Client: The site has a lone aromatic residue, a phenylalanine on a strand beside a helical surface. It belongs to integration host factor subunit beta from Myxococcia, and the binder is a nanobody.

Target sequence: MKKADLVDSVARQHNFARPQVETIVDATLEAVAAAMEQGERIDFRGFGAFLVKEAKARTARNPRTGEAITIDAKRVPTFRPGKELKDRINKPQSE

Starting nanobody: QVQLVESGGGLVQPGGSLRLSCAASGFTVPPPIMAWFRQAPGKEREGVSWLLISRNKGTYVDSVKDRFTISRHNANNTVYLQMNMLKPEDTAIYYCAAYTFPVIGGSLIMTVYWGQGTQVTVSS

How should I read your answers?

Consultant: Every structure and binding effect here is predicted by computation, and none is measured in a laboratory. Numbering runs sequentially along each chain, without an antibody scheme. Mutations are always in the nanobody, and each mutant is compared with the baseline, the best design so far.

Client: Take Y99H/F101Y in CDR3. Y99 hydrogen-bonds to target Q20 and lies against target I24, while F101 rests on target I24 and A27.

Consultant: The mutant is inferior by the score and has no reliable pose. A smaller, polar ring at 99 or an added hydroxyl at 101 may suit this nonpolar patch poorly, but their effects can't be separated.

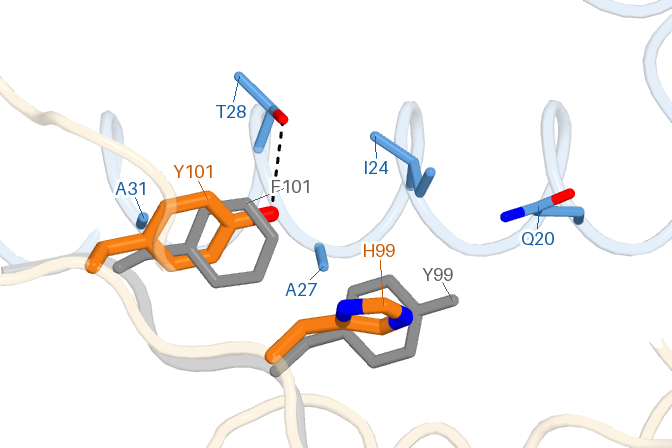
Y99H/F101Y near target Q20, I24 and A27, with old side chains gray, new ones orange and target residues blue. In every panel, a dashed line is a polar contact in that particular model; a bond that most other predictions lack is treated as absent in the text.

Client: What about G106E? This CDR3 glycine only grazes target D43.

Consultant: Computed binding is about unchanged. E106 forms a backbone-to-backbone hydrogen bond with target D43, but also brings the two negative charges close. Gain and penalty may cancel.

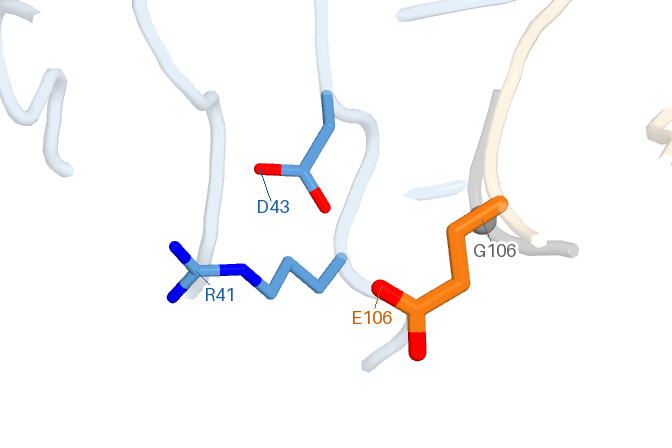
G106E beside target R41 and D43.

Client: In CDR2, R55 forms a salt bridge with target E30. How does R55Y fare?

Consultant: It ranks worse, with no dependable pose. The bulky ring may be hard to accommodate here; the result doesn't establish that the salt bridge is needed.

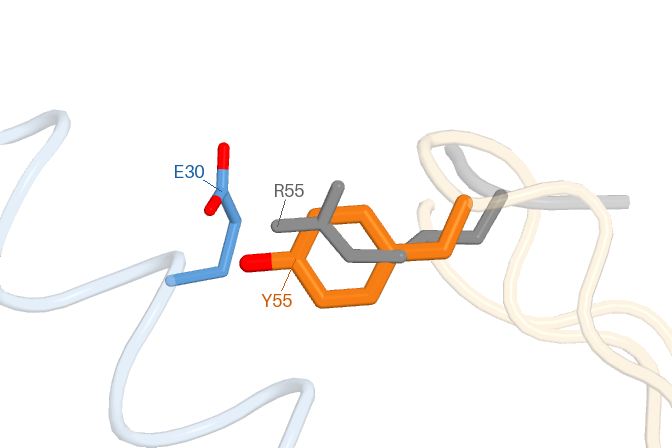
R55Y with target E30.

Client: And I33V/G106A? I33, in CDR1, sits against target T23, I24 and A27, and G106 has its glancing contact with target D43.

Consultant: Computed binding goes up, making this the baseline. V33 touches only target T23, and A106 bonds backbone to backbone with target D43 without adding a charge. F101 gains target A31, while K57 loses its salt bridge to target D26. Shortening residue 33 may let the nanobody settle differently, though neither mutation can take the credit alone.

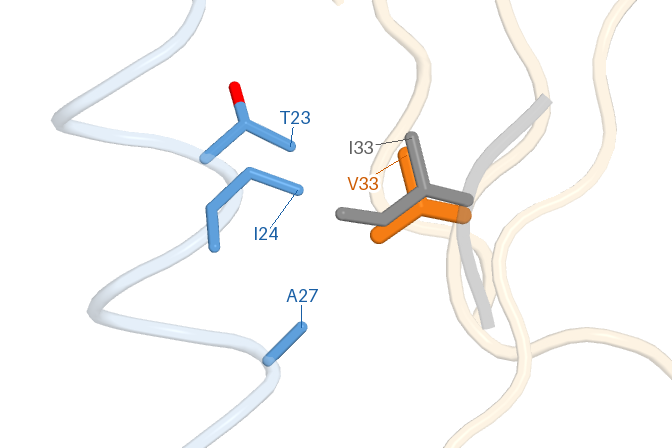
I33V against target T23, I24 and A27.

Client: Consider W50S/F101L. W50, in CDR2, covers target P19, Q20 and T23, and F101 now lies on target A27, T28 and A31.

Consultant: This mutant is predicted to bind far more weakly, and no convincing pose emerges. Removing both aromatic rings probably strips away much of the surface that fits the helix.

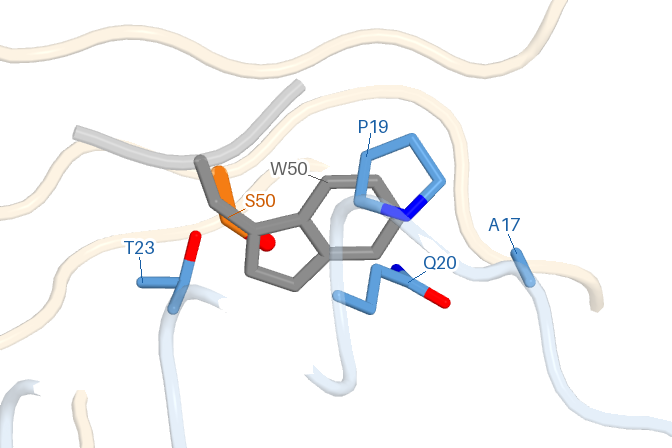
W50S near target P19, Q20 and T23.

Client: V33 touches target T23. What happens with V33Y?

Consultant: It ranks far worse, without a trustworthy pose. Tyrosine is probably too large for a position so close to the helix.

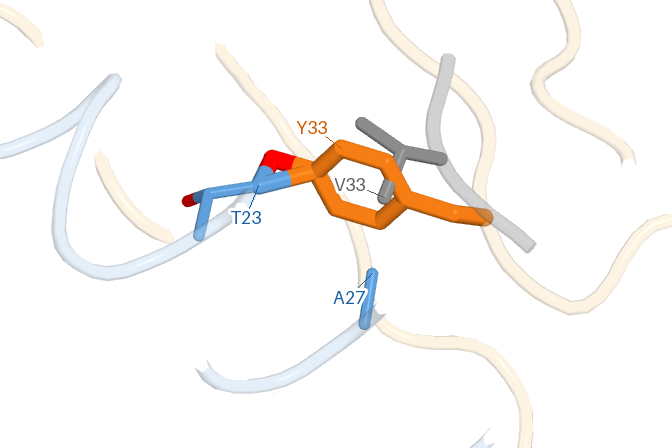
V33Y facing target T23 and A27.

Client: How about M110Y, at the CDR3 methionine that leans on target I24?

Consultant: The score is essentially level, so M110 stays. Y110 hydrogen-bonds to target T28 instead, apparently an even trade of a nonpolar contact for a polar one.

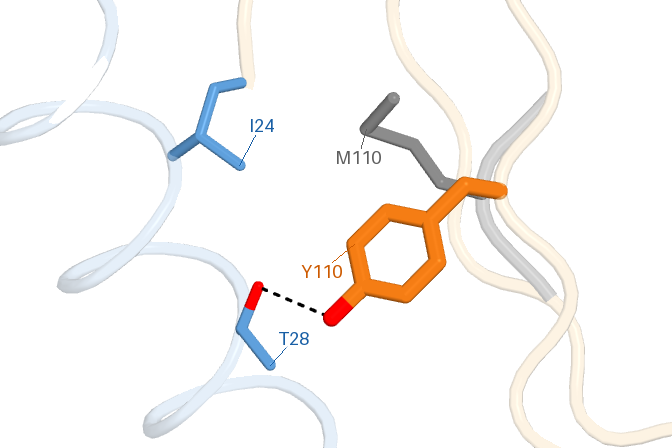
M110Y with target I24 and T28.

Client: Take L52H/F101V. L52, in CDR2, meets target A27, and F101 spans target A27, T28 and A31.

Consultant: Computed binding goes down sharply, and the pose is unresolved. Histidine adds polarity and valine has much less reach than phenylalanine, so either could spoil the fit around target A27.

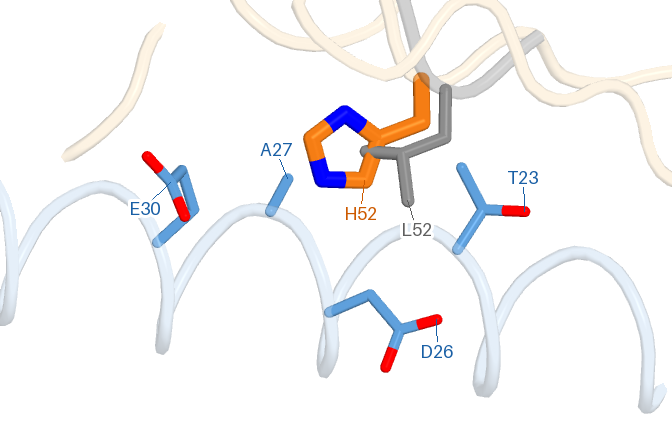
L52H near target T23, D26, A27 and E30.

Client: What does W50N do by itself, replacing the ring over target P19, Q20 and T23?

Consultant: It is far inferior by the score and yields no credible pose. This isolates the tryptophan's importance. A small polar side chain presumably can't replace its broad, flat contact.

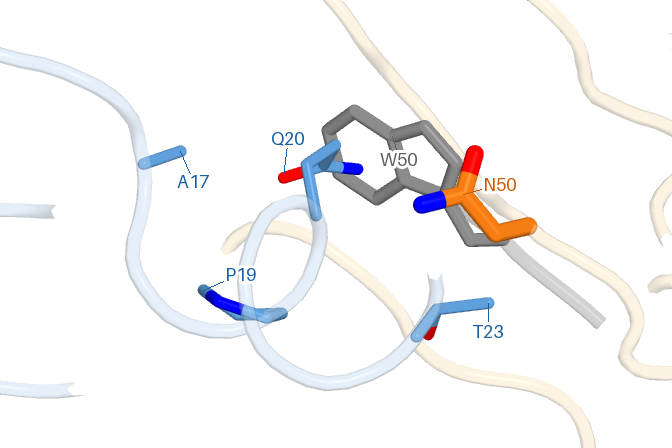
W50N near target P19, Q20 and T23.

Client: And V33L, at the valine touching target T23?

Consultant: The mutant is predicted to bind more weakly. L33 reaches target T23, I24 and A27, but T59 loses its packing and backbone hydrogen bond with target P19, and Y99 loses its bond to target Q20. The longer side chain may nudge the partners out of their best fit, despite touching more itself.

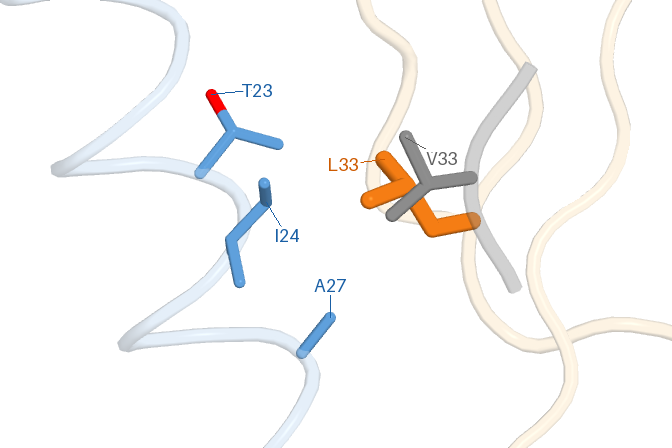
V33L against target T23, I24 and A27.

Client: K57, in CDR2, has a salt bridge to target E22. What of K57R?

Consultant: It is superior by the score and becomes the baseline. R57 pairs with target D26 instead. Arginine keeps the positive charge, and its longer reach and forked tip may engage this acidic edge of the helix better.

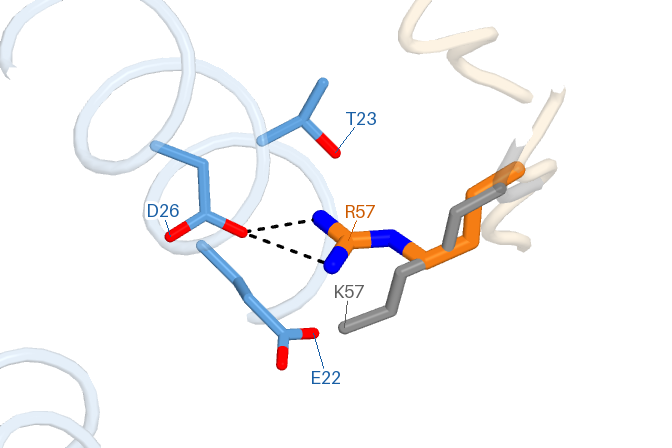
K57R with target E22, T23 and D26.

Client: Suppose R55, paired with target E30, takes the mutation R55L.

Consultant: Computed binding hardly moves, and R55 is retained. L55 makes no lasting contact with the target, so the salt bridge seems dispensable, perhaps because water competes for those charges. That also suggests tyrosine's trouble involved more than lost charge.

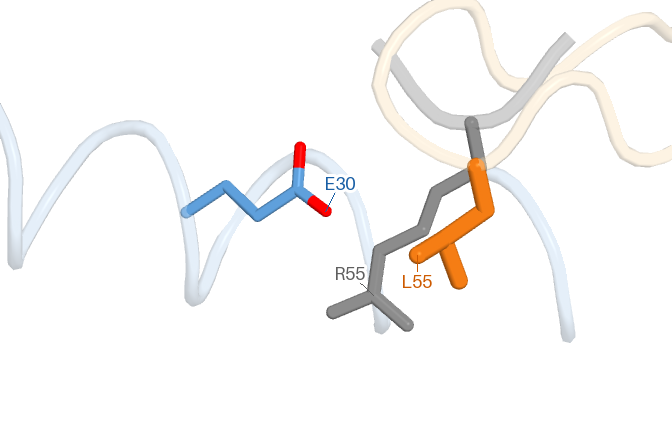
R55L with target E30.

Client: What about R57N/V103R? R57 pairs with target D26, while V103, in CDR3, just brushes target A35 and E40.

Consultant: The pair ranks worse. N57 has no stable contact. R103 lies against target E40 and I42, forms a salt bridge with that glutamate and hydrogen-bonds to the backbone of target R41. R55 picks up target D26 and L108 gains target I42, but F101 loses target A31 and L108 loses target F44. Losing R57 or disturbing the nonpolar packing could outweigh the new bonds.

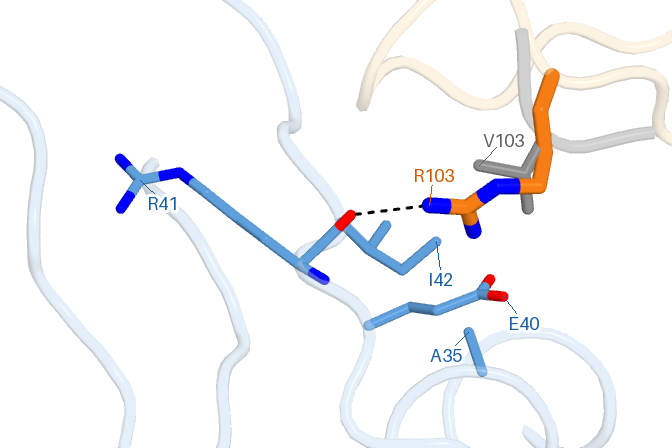
V103R near target A35, E40, R41 and I42.

Client: S107, in CDR3, skims target D43. How does S107E compare?

Consultant: It ranks about equally and isn't kept. E107 still only skims target D43, while L52 gains contact with target E30. Position 107 seems too peripheral for the charge to matter much.

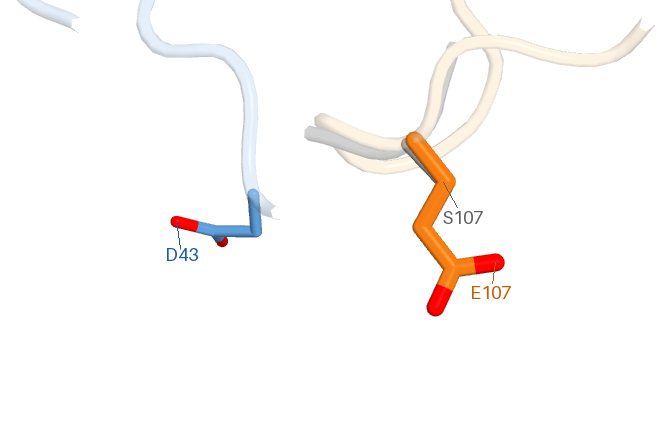
S107E beside target D43.

Client: L108, also in CDR3, nestles against target A31 and F44. Does L108F change things?

Consultant: Computed binding goes down. F108 touches target T28, A31, I42 and F44, but F101 loses target T28. The larger ring may crowd its neighbour where helix meets strand.

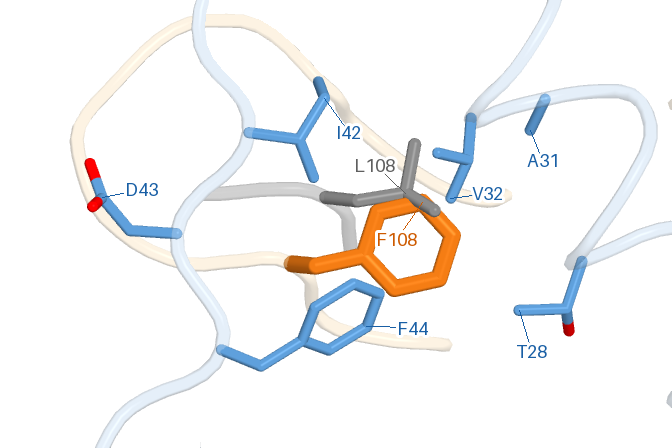
L108F among target T28, A31, I42 and F44.

Client: Consider L52H/V103N, with L52 on target A27 and V103 loosely beside target A35 and E40.

Consultant: It is predicted to bind much more weakly. H52 contacts target D26, A27 and E30, and N103 hydrogen-bonds to target E40 and the backbone of target R41. L108 loses target A31. The contacts don't explain so large a drop. Both mutants containing L52H fare badly, which makes it a suspect, but neither isolates it.

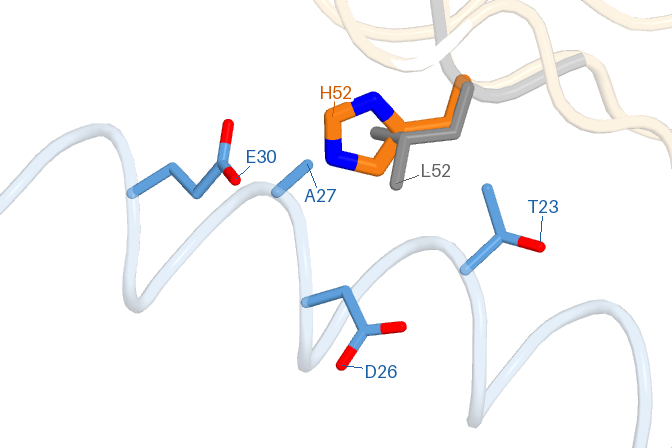
L52H against target D26, A27 and E30.

Client: P32, in CDR1, has no consistent contact with the target. What does P32K do?

Consultant: The mutant ranks better and takes over as the baseline. K32 rests against target A31, although the hydrogen bonds from T59 to the backbone of target P19 and from Y99 to target Q20 disappear. Lysine's long carbon chain may add useful packing, or removing proline may relax the loop. V33L lost those bonds too, so their loss alone probably doesn't explain that result.

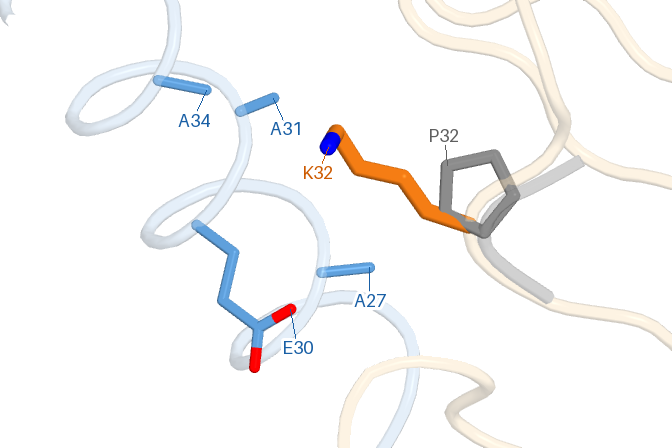
P32K near target A27, E30, A31 and A34.

Client: And L52E alone, at the leucine on target A27?

Consultant: It ranks far worse. E52 puts a negative charge near target D26. S54 loses its hydrogen bond and R55 its salt bridge to target E30, and M110 leaves target I24. Repulsion, together with the loss of leucine's packing, probably unsettles the interface.

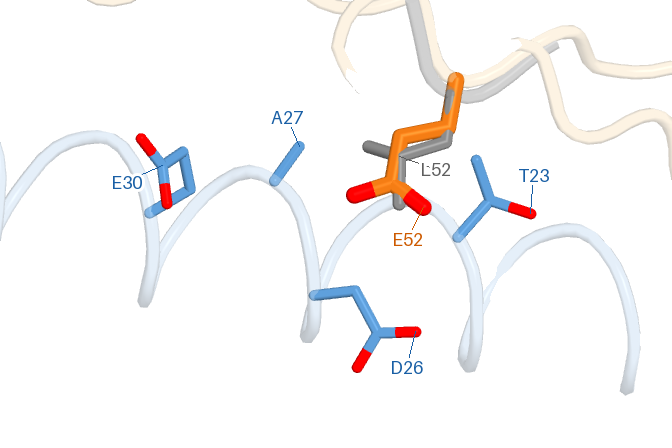
L52E near target D26, A27 and E30.

Client: How does M110R fare, at the methionine against target I24?

Consultant: Computed binding stays about the same, so the baseline stands. R110 makes only slight contact with target I24, while V33 now packs against that residue and may compensate.

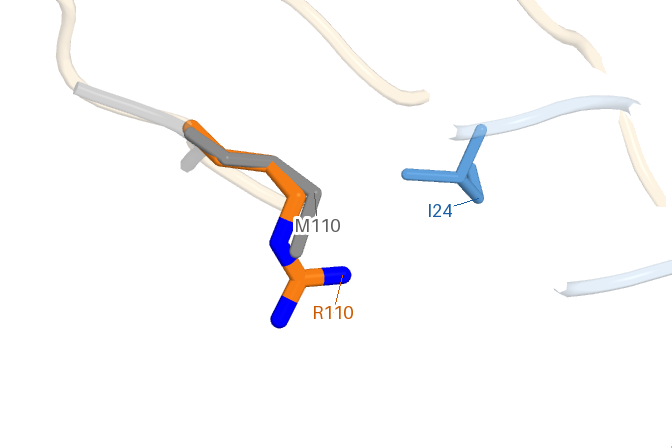
M110R beside target I24.

Client: Which design is best overall?

Consultant: The one carrying P32K/I33V/K57R/G106A. It ranks far better than the start, with moderate confidence in its predicted interface.

Final nanobody: QVQLVESGGGLVQPGGSLRLSCAASGFTVPPKVMAWFRQAPGKEREGVSWLLISRNRGTYVDSVKDRFTISRHNANNTVYLQMNMLKPEDTAIYYCAAYTFPVIGASLIMTVYWGQGTQVTVSS

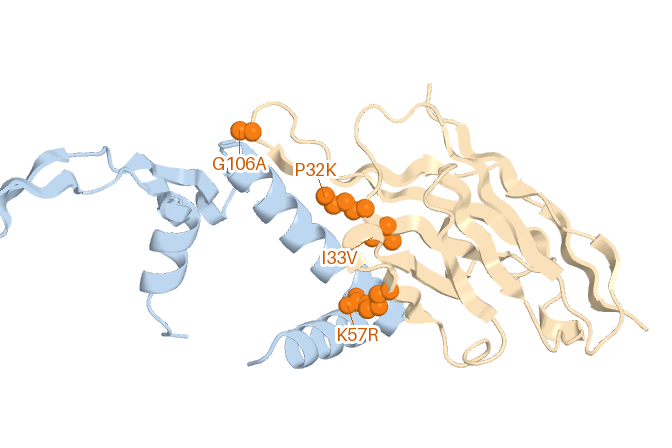
The final complex, with the target pale blue, the nanobody pale orange and the side chains of P32K/I33V/K57R/G106A as orange spheres.

Client: So what does this target want from a binder?

Consultant: The predictions favor closely fitted nonpolar side chains along the helix. W50 supplies a broad ring over target P19, Q20 and T23, and L52 covers target A27. Y99 lies on target I24 and F101 on target A27, T28 and A31, though those two are only ever changed alongside another mutation. Leucine suits position 108 against target A31 and F44, and a compact valine suits 33.

Around that core, they favor arginine at 57 for target D26 and lysine at 32 beside target A31. A106, adopted together with V33, bonds to the backbone of target D43. Positions 107 and 110 tolerate the replacements tried, and 55 accepts leucine but not tyrosine.

They disfavor small polar residues at 50, negative charge at 52, and extra bulk at 33 or 108. New polar bonds from 103 bring no net gain in the combinations tried, so an added contact is best judged together with the packing it may displace.